Target, eukaryotic translation initiation factor eIF1 (Eumetazoa): KYLNLQTFHPFADASKGNDTGSQGNVIHIRIQQRNGRKTLTTVQGISDDYDKKRIVRVCKKEFACNGTVVDHSEYGEVLQLQGDQRNNIAGFLVNVGLAKKEQVKIHGF

Starting binder: QSPKEYVREIRKIILRAFFRPDISMAIIYFAFLKELAKEAEEEMAKLLEKLIEETDQLLKEYEEEEAAENQ

Folding the sequences together gives this model.
Amino acid sequence: KYLNLQTFHPFADASKGNDTGSQGNVIHIRIQQRNGRKTLTTVQGISDDYDKKRIVRVCKKEFACNGTVVDHSEYGEVLQLQGDQRNNIAGFLVNVGLAKKEQVKIHGF
Amino acid sequence: QSPKEYVREIRKIILRAFFRPDISMAIIYFAFLKELAKEAEEEMAKLLEKLIEETDQLLKEYEEEEAAENQ
């Protein structure tokens, strides 16, 4: 018999809670193609409430790709993922609850 | 709600907690996850144990990285 997440105290608040503060800044997901024909997906604007290094570590396993976090003087911490991970990372951010769908903008084709 | 969907939702909760700078809630959820597995029927318990292994690995990797940064 399955335990109901809504009635199990430690998870009940988490499953009902959303990451509600005011809507944050837009999260920009872009793709770059460099010499040597390798593509790179960048993610800019994830809330400072989260540790981006840990996000990348999980994304590397989830998407089977390489990745890192870089510091940008204007944009702060930017995630870099090897390959075209635009749809993967957009879905991950929304599904886990790190961002709302409305916050995420995917650039490029 | 299927057992896989149920466990998937728990995983999302744990990951969200793990991504916060203070991982105290992730550690609390991990302990509770082990208690859930003890109470679950066979199919649910197998899925929960796989999630327990995944979560344990994430926390161990975190601890190893913290130790390396302090050297």
């Amino acid at each position: 018999k399955y335990l109901n997440l809504q009635t199990f105290h430690p998870f009940a608040d988490a499953s009902k809670g959303n990451d509600t503060g005011s809507q944050g800044n837009v999260i920009h997901i872009r793709i770059q193609q460099r010499n040597g024909r390798k593509t790179l997906t960048t993610v800019q604007g994830i809330s400072d409430d989260y540790d981006k290094k840990r996000i990348v570590r999980v994304c590397k396993k989830e998407f089977a790709c390489n990745g890192t976090v870089v510091d940008h003087s204007e944009y702060g911490e930017v995630l870099q993922l090897q390959g075209d991970q635009r749809n993967n990372i957009a879905g991950f951010l929304v599904n886990v609850g790190l961002a709302k769908k409305e916050q995420v903008k995917i650039h490029g084709f | 709600q299927s057992p896989k969907e149920y466990v998937r939702e728990i995983r999302k909760i744990i990951l969200r907690a793990f991504f916060r700078p203070d991982i105290s809630m992730a550690i609390i959820y991990f302990a509770f996850l082990k208690e859930l597995a003890k109470e679950a029927e066979e199919e649910m318990a197998k899925l929960l144990e796989k999630l327990i292994e995944e979560t344990d690995q994430l926390l161990k990797e975190y601890e190893e990285e913290e130790a390396a940064e302090n050297q």

All structures and binding outcomes below were predicted by computation, and none was measured.

## Step 1

The combined S2→W, E9→F, R11→Y and L15→I substitutions sharply reduced predicted affinity for the target. In the binder's first helix, R11 had formed a salt bridge with target E62, which tyrosine could not replace. L15 had packed against target V58, F92 and V96, whereas the β-branched isoleucine reached only V96. W2 and F9 found no stable partner, and the binder shifted on the target. No single mutation could be blamed, and the starting design remained the running best.

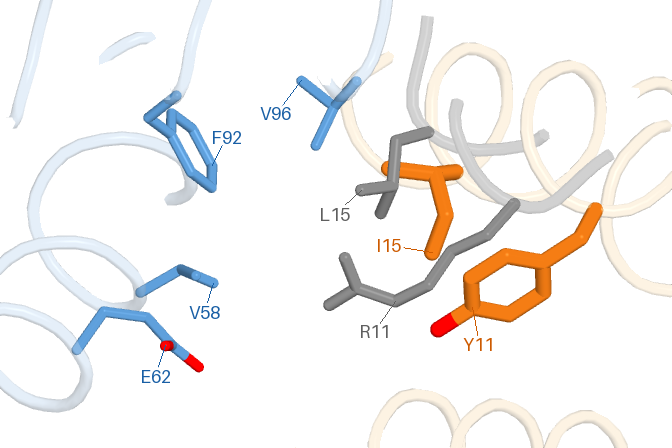
Binder mutations L15→I and R11→Y near target V58, E62, F92 and V96, with old side chains gray, new ones orange and target residues blue. These views use one predicted model apiece and draw its polar contacts as dashes; only those that persist from model to model count as bonds in the text.

## Step 2

Against the running best, F18→Y was predicted to make a better binder. Near the end of the first helix, tyrosine kept the backbone hydrogen bond and packing that phenylalanine had made with target R54. It added packing against target V58 and a hydrogen bond to target R57. The gain plausibly came from a hydroxyl that met a polar neighbour while the ring stayed in place. The mutation was carried forward.

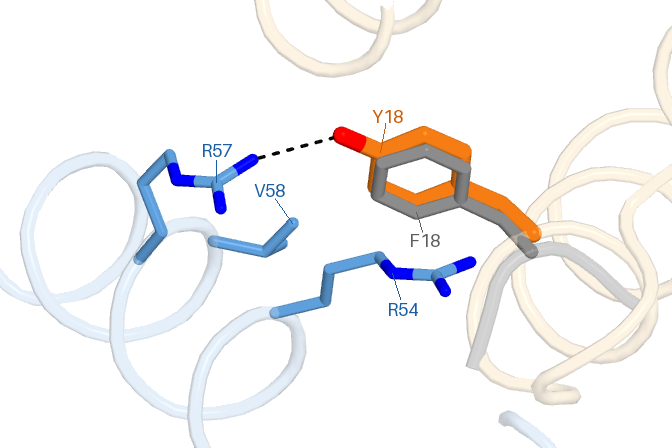
Binder mutation F18→Y beside target R54, R57 and V58.

## Step 3

Carrying L15→M, R16→Y, Y18→L and Y29→E, the binder was predicted to bind far worse than the running best. Binder R16 had hydrogen-bonded to the backbone of target A14 and V96, whereas tyrosine only packed against target F11 and Y50. L18 lacked the bond to target R57, and M15 exchanged target F92 for V58. In the second helix, E29 met target H9 instead of the P10, F11 and A14 patch that Y29 had covered. The binding pose moved, and the set was discarded.

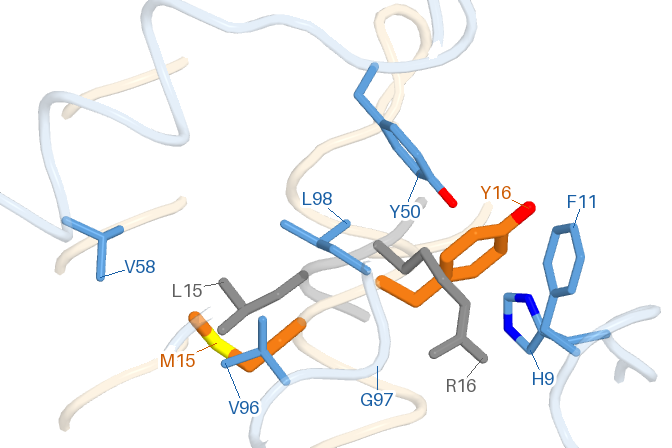
Binder mutations R16→Y and L15→M with target H9, F11, Y50, V58, V96, G97 and L98.

## Step 4

The Y6→V, I13→S, F19→M and M25→L substitutions were together about neutral for predicted affinity. The smaller V6 let go of target L3 and L5, and S13 of target F11 and A14, while position 25 had only grazed the target. M19 lost packing against target Y50 and R54 but still occupied the hydrophobic patch of I55, V58, F92 and L98. Preserving that patch may have cushioned the other losses. The running best was unchanged.

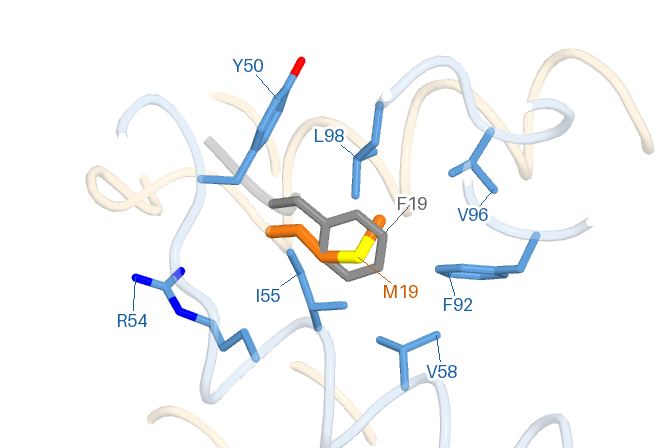
Binder mutation F19→M among target Y50, R54, I55, V58, F92, V96 and L98.

## Step 5

Against the running best, R11→H, R16→F, P21→Y and E41→Q were predicted to leave a much poorer binder. H11 scarcely reached target E62, and Q41 lost touch with target K1. F16 packed against target P10, Y50, G97 and L98 but could not donate arginine's hydrogen bonds. In the loop after the first helix, Y21 traded a backbone hydrogen bond to target R54 for packing on D51 and R54. The new aromatic contacts apparently did not repay the polar losses, and none of the mutations was kept.

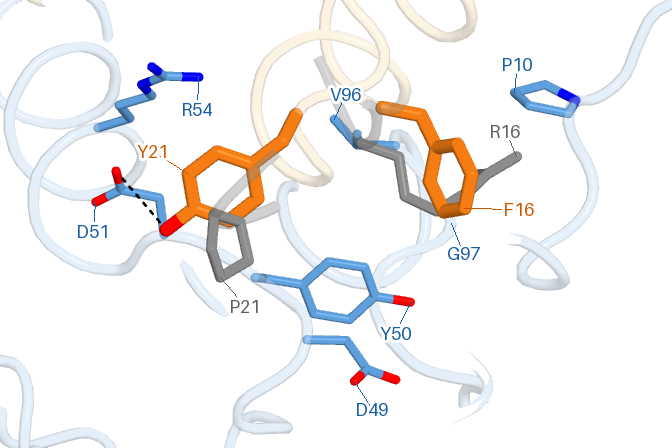
Binder mutations R16→F and P21→Y with target P10, D49, Y50, D51, R54, V96 and G97.

## Step 6

Carrying P3→L, R11→K, Y29→L and F32→D, the binder was expected to bind worse than the running best. Position 3 stayed clear of the target, and K11 preserved the salt bridge to target E62. L29, however, only brushed target F8 and P10, giving up tyrosine's packing and its hydrogen bonds to the backbone of P10 and A14. D32 retained target F8 but not F11. Reduced cover of this nonpolar stretch was a possible cause, and the set was dropped.

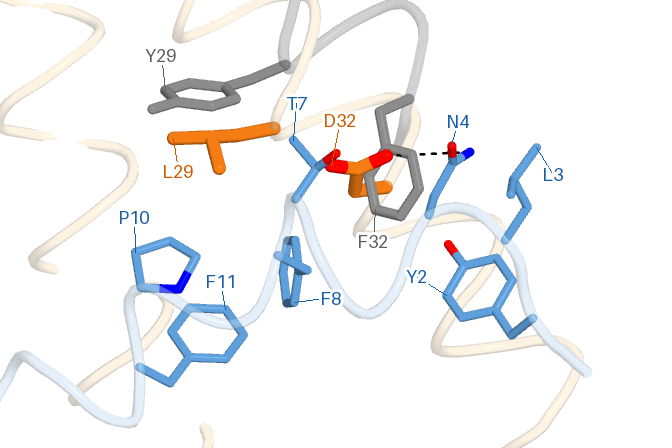
Binder mutations Y29→L and F32→D with target Y2, L3, N4, T7, F8, P10 and F11.

## Step 7

The I10→A, Y18→E, Y29→R and L36→F substitutions together lowered predicted affinity. Alanine was too short to maintain the packing of binder I10 against target L5 and F11. E18 kept only its backbone bond to target R54, and F36 met target Y2 instead of L3. R29 still touched target F11 and gained a salt bridge to D19, but lost its bonds to the target backbone. The new charge pair seemingly could not offset these losses, so the running best stood.

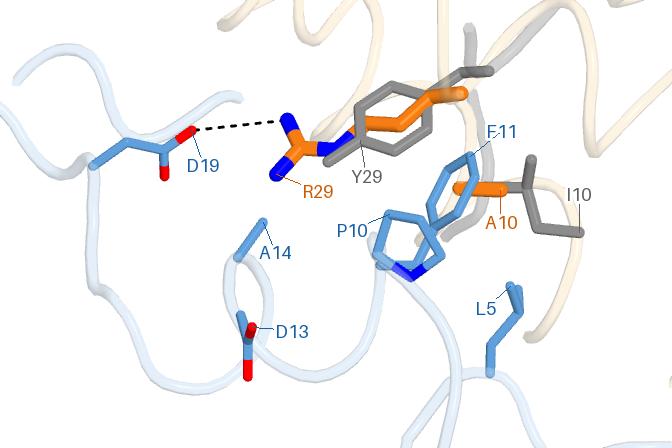
Binder mutations Y29→R and I10→A with target L5, P10, F11, D13, A14 and D19.

## Step 8

Against the running best, F32→E was predicted to leave binding essentially unchanged. Glutamate in the second helix still packed against target F8 and lost the contact with F11. Tolerance of an acid here suggested that the ring contributed little, and that the decline in step 6 owed more to another mutation, perhaps Y29→L. F32 was retained.

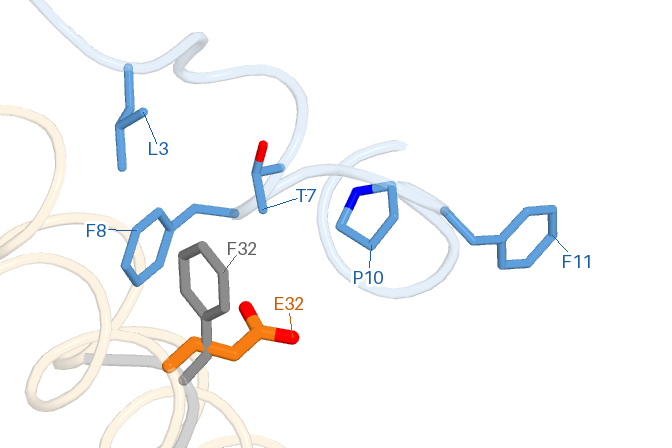
Binder mutation F32→E near target L3, T7, F8, P10 and F11.

## Step 9

Carrying F19→L, the binder was modelled as binding worse than the running best. Leucine kept the backbone hydrogen bond with target D51 and packed against R54, I55, F92 and L98, but no longer reached Y50 or V58. The methionine of step 4 had also lost Y50 yet held V58, albeit alongside other mutations. Reach across the hydrophobic patch therefore seemed more important than aromaticity itself. F19 stayed.

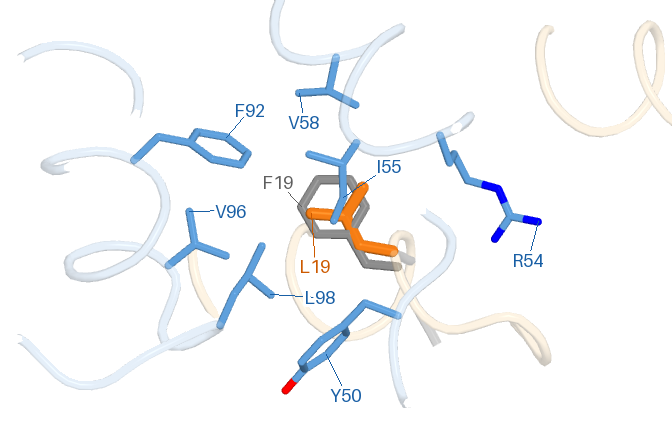
Binder mutation F19→L among target Y50, R54, I55, V58, F92, V96 and L98.

## Step 10

The I52→V substitution was neutral with respect to predicted affinity. Neither side chain at this third-helix position made a lasting contact with the target, consistent with the lack of effect. Binder E54 came close to the like-charged target E62 without evident cost. The mutation was not adopted at this step.

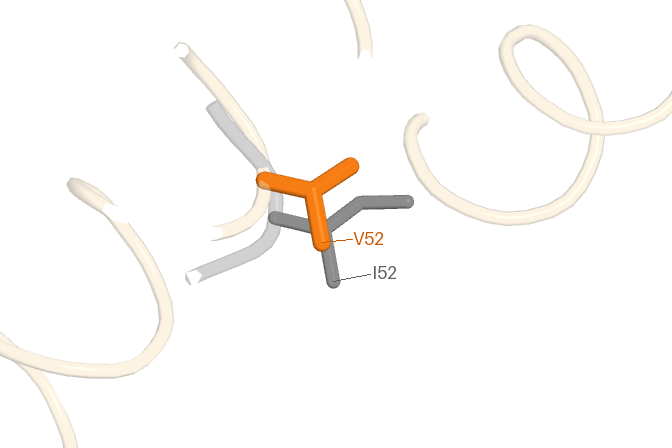
Binder mutation I52→V, with no target residue near enough to be drawn.

## Step 11

Against the running best, K12→I was predicted to give a poorer binder. In the first helix, lysine had lain along target N95 and V96, whereas isoleucine touched only V96. Nearby, binder R16 lost its hydrogen bond to the backbone of target A14 and its packing on G97. A long, flexible side chain with a polar tip probably suited this partly polar surface better than a short, branched one. K12 was kept.

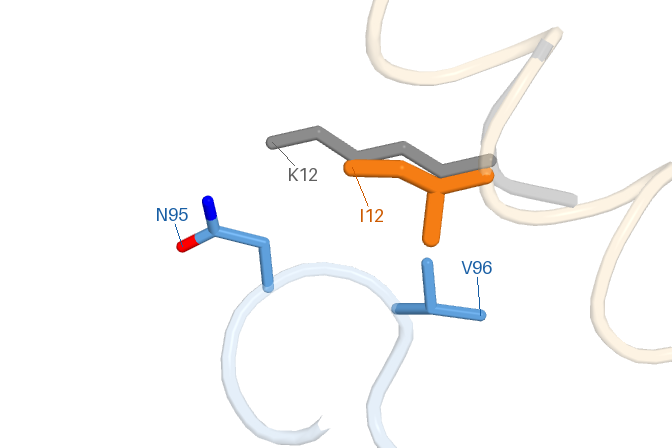
Binder mutation K12→I beside target N95 and V96.

## Step 12

Carrying Y18→R, P21→E, F32→Y and E41→Q, the binder was predicted to bind much worse than the running best. R18 made only glancing contact with target R54 and V58, and E21 with target D51. Both positions lost their backbone hydrogen bonds to R54. Each new residue lay near a target residue of like charge, which may have contributed to the accompanying shift in pose. Y32 packed against target L5, P10 and F11, and Q41 released target K1. The set was rejected.

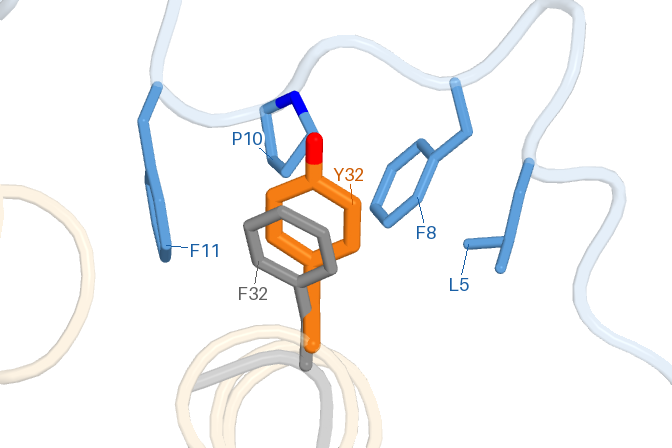
Binder mutation F32→Y with target L5, F8, P10 and F11, the old binder superposed on the new pose.

## Step 13

The F32→W substitution had little effect on predicted affinity. The larger ring kept target F8 and F11 and added P10. Extra packing here thus brought no clear benefit, much as reduced packing had carried no clear cost in step 8. The running best was retained.

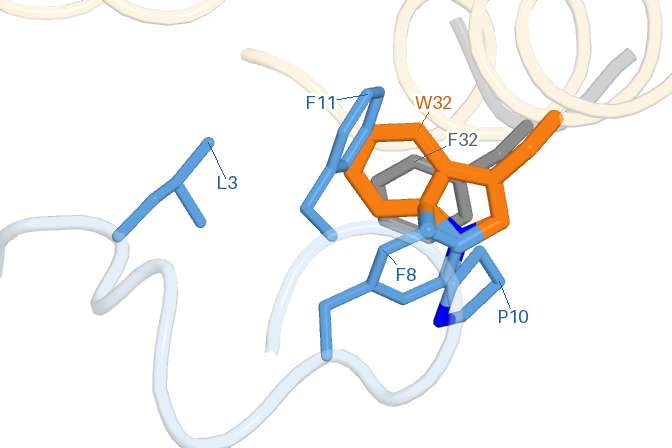
Binder mutation F32→W near target L3, F8, P10 and F11.

## Step 14

Against the running best, F32→Y alone was predicted to leave the binder about as good as before. Tyrosine packed against target F8 and P10 rather than F8 and F11. This pointed to the other mutations, most plausibly those at binder positions 18 and 21, as the source of the decline in step 12. F32 again stayed.

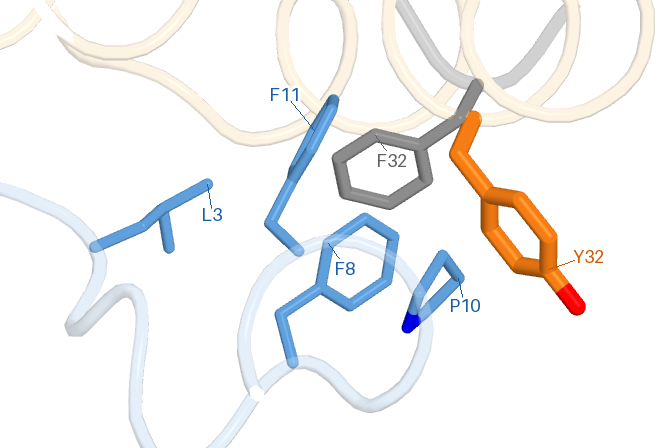
Binder mutation F32→Y near target L3, F8, P10 and F11.

## Step 15

Carrying R20→S, the binder was expected to bind worse than the running best. In the loop after the first helix, arginine had packed against target Y50. Serine kept the backbone hydrogen bond to target R54 but did not reach the ring, and the neighbouring binder P21 lost its own bond to R54. The long side chain may have steadied the loop by resting on Y50. R20 was retained.

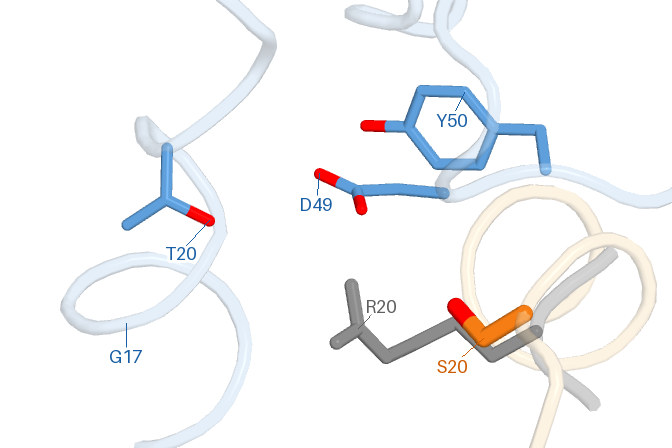
Binder mutation R20→S with target G17, T20, D49 and Y50.

## Step 16

The E9→K, Y29→D, Y62→F and E65→T substitutions together greatly reduced predicted affinity. K9 still only skimmed target L5, and F62 still packed against target R54. In the third helix, T65 replaced a salt bridge to target R57 with a hydrogen bond. The largest change was at D29, which lost all of tyrosine's contacts with target P10, F11 and A14. That loss was a plausible, though not isolated, cause, and the set was discarded.

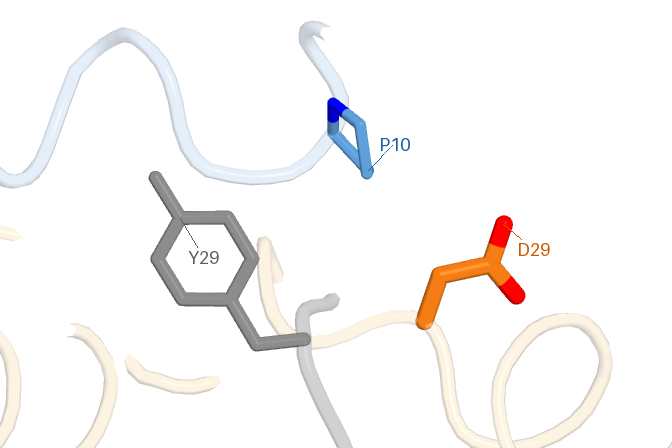
Binder mutation Y29→D near target P10, the old binder superposed on the new pose.

## Step 17

Against the running best, L15→M, I27→K, I52→V and Y62→H were predicted to yield a better binder. M15 kept target V96 but lost F92, H62 loosened the contact with target R54, and K27 and V52 had no stable target partner. Elsewhere, binder K12, I13 and I14 gained packing against target G97, S15 and F11, respectively. Binder R11 lost its salt bridge, and R16 its bonds to the backbone of target A14 and V96. These contacts did not readily explain the gain. Only I52→V had been tried alone, with a neutral result, so no mutation could be credited individually. All were carried forward.

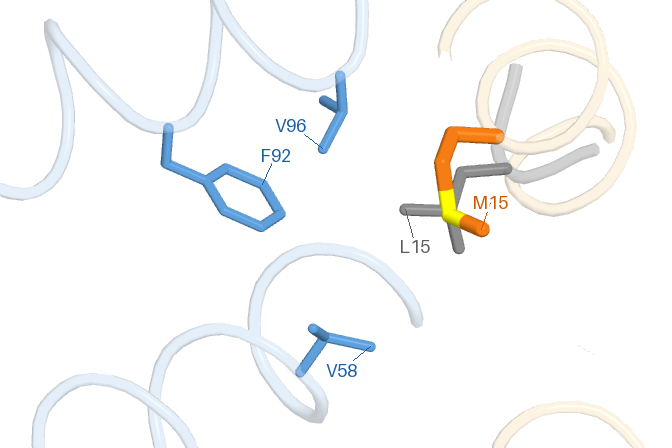
Binder mutation L15→M near target V58, F92 and V96.

## Final design and target preferences

The best design overall came from step 17 and combined L15→M, F18→Y, I27→K, I52→V and Y62→H. It was predicted to bind better than the starting design, with a confidently modelled interface.

Final binder: QSPKEYVREIRKIIMRAYFRPDISMAKIYFAFLKELAKEAEEEMAKLLEKLVEETDQLLKEHEEEEAAENQ

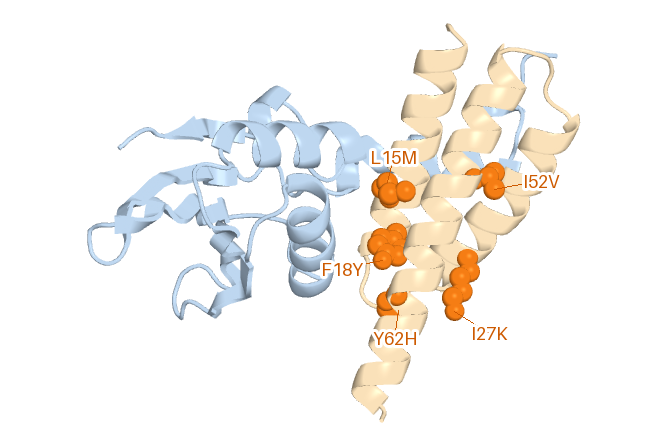
The final complex, with the target pale blue, the binder pale orange and side chains that differ from the start shown as orange spheres.

The predictions favored an interface built on the binder's first helix and the following loop, where single mutations gave the clearest evidence. Position 19 called for a hydrophobic side chain spanning target I55, V58, F92 and L98, with phenylalanine preferred to leucine. Tyrosine was favored at position 18, beside target R54 and R57. Long side chains suited position 12, with lysine along target N95 and V96, and position 20, with arginine against target Y50.

Combined mutations gave weaker support for keeping binder R16 as a hydrogen-bond donor to the target backbone, P21 beside target R54, and Y29 against target F11. Every set that replaced one of these fared worse in the predictions. Leucine or methionine at position 15 covered target V96, and acidic residues in the third helix paired with target R57 and K61. Position 32 tolerated acidic and aromatic side chains alike, and the salt bridge from R11 appeared dispensable.

The predictions argued against shortening binder residues 12, 19 or 20 and, less directly, against aromatic residues at 16, like charges near target R54 and D51, and loss of the tyrosines at 18 and 29.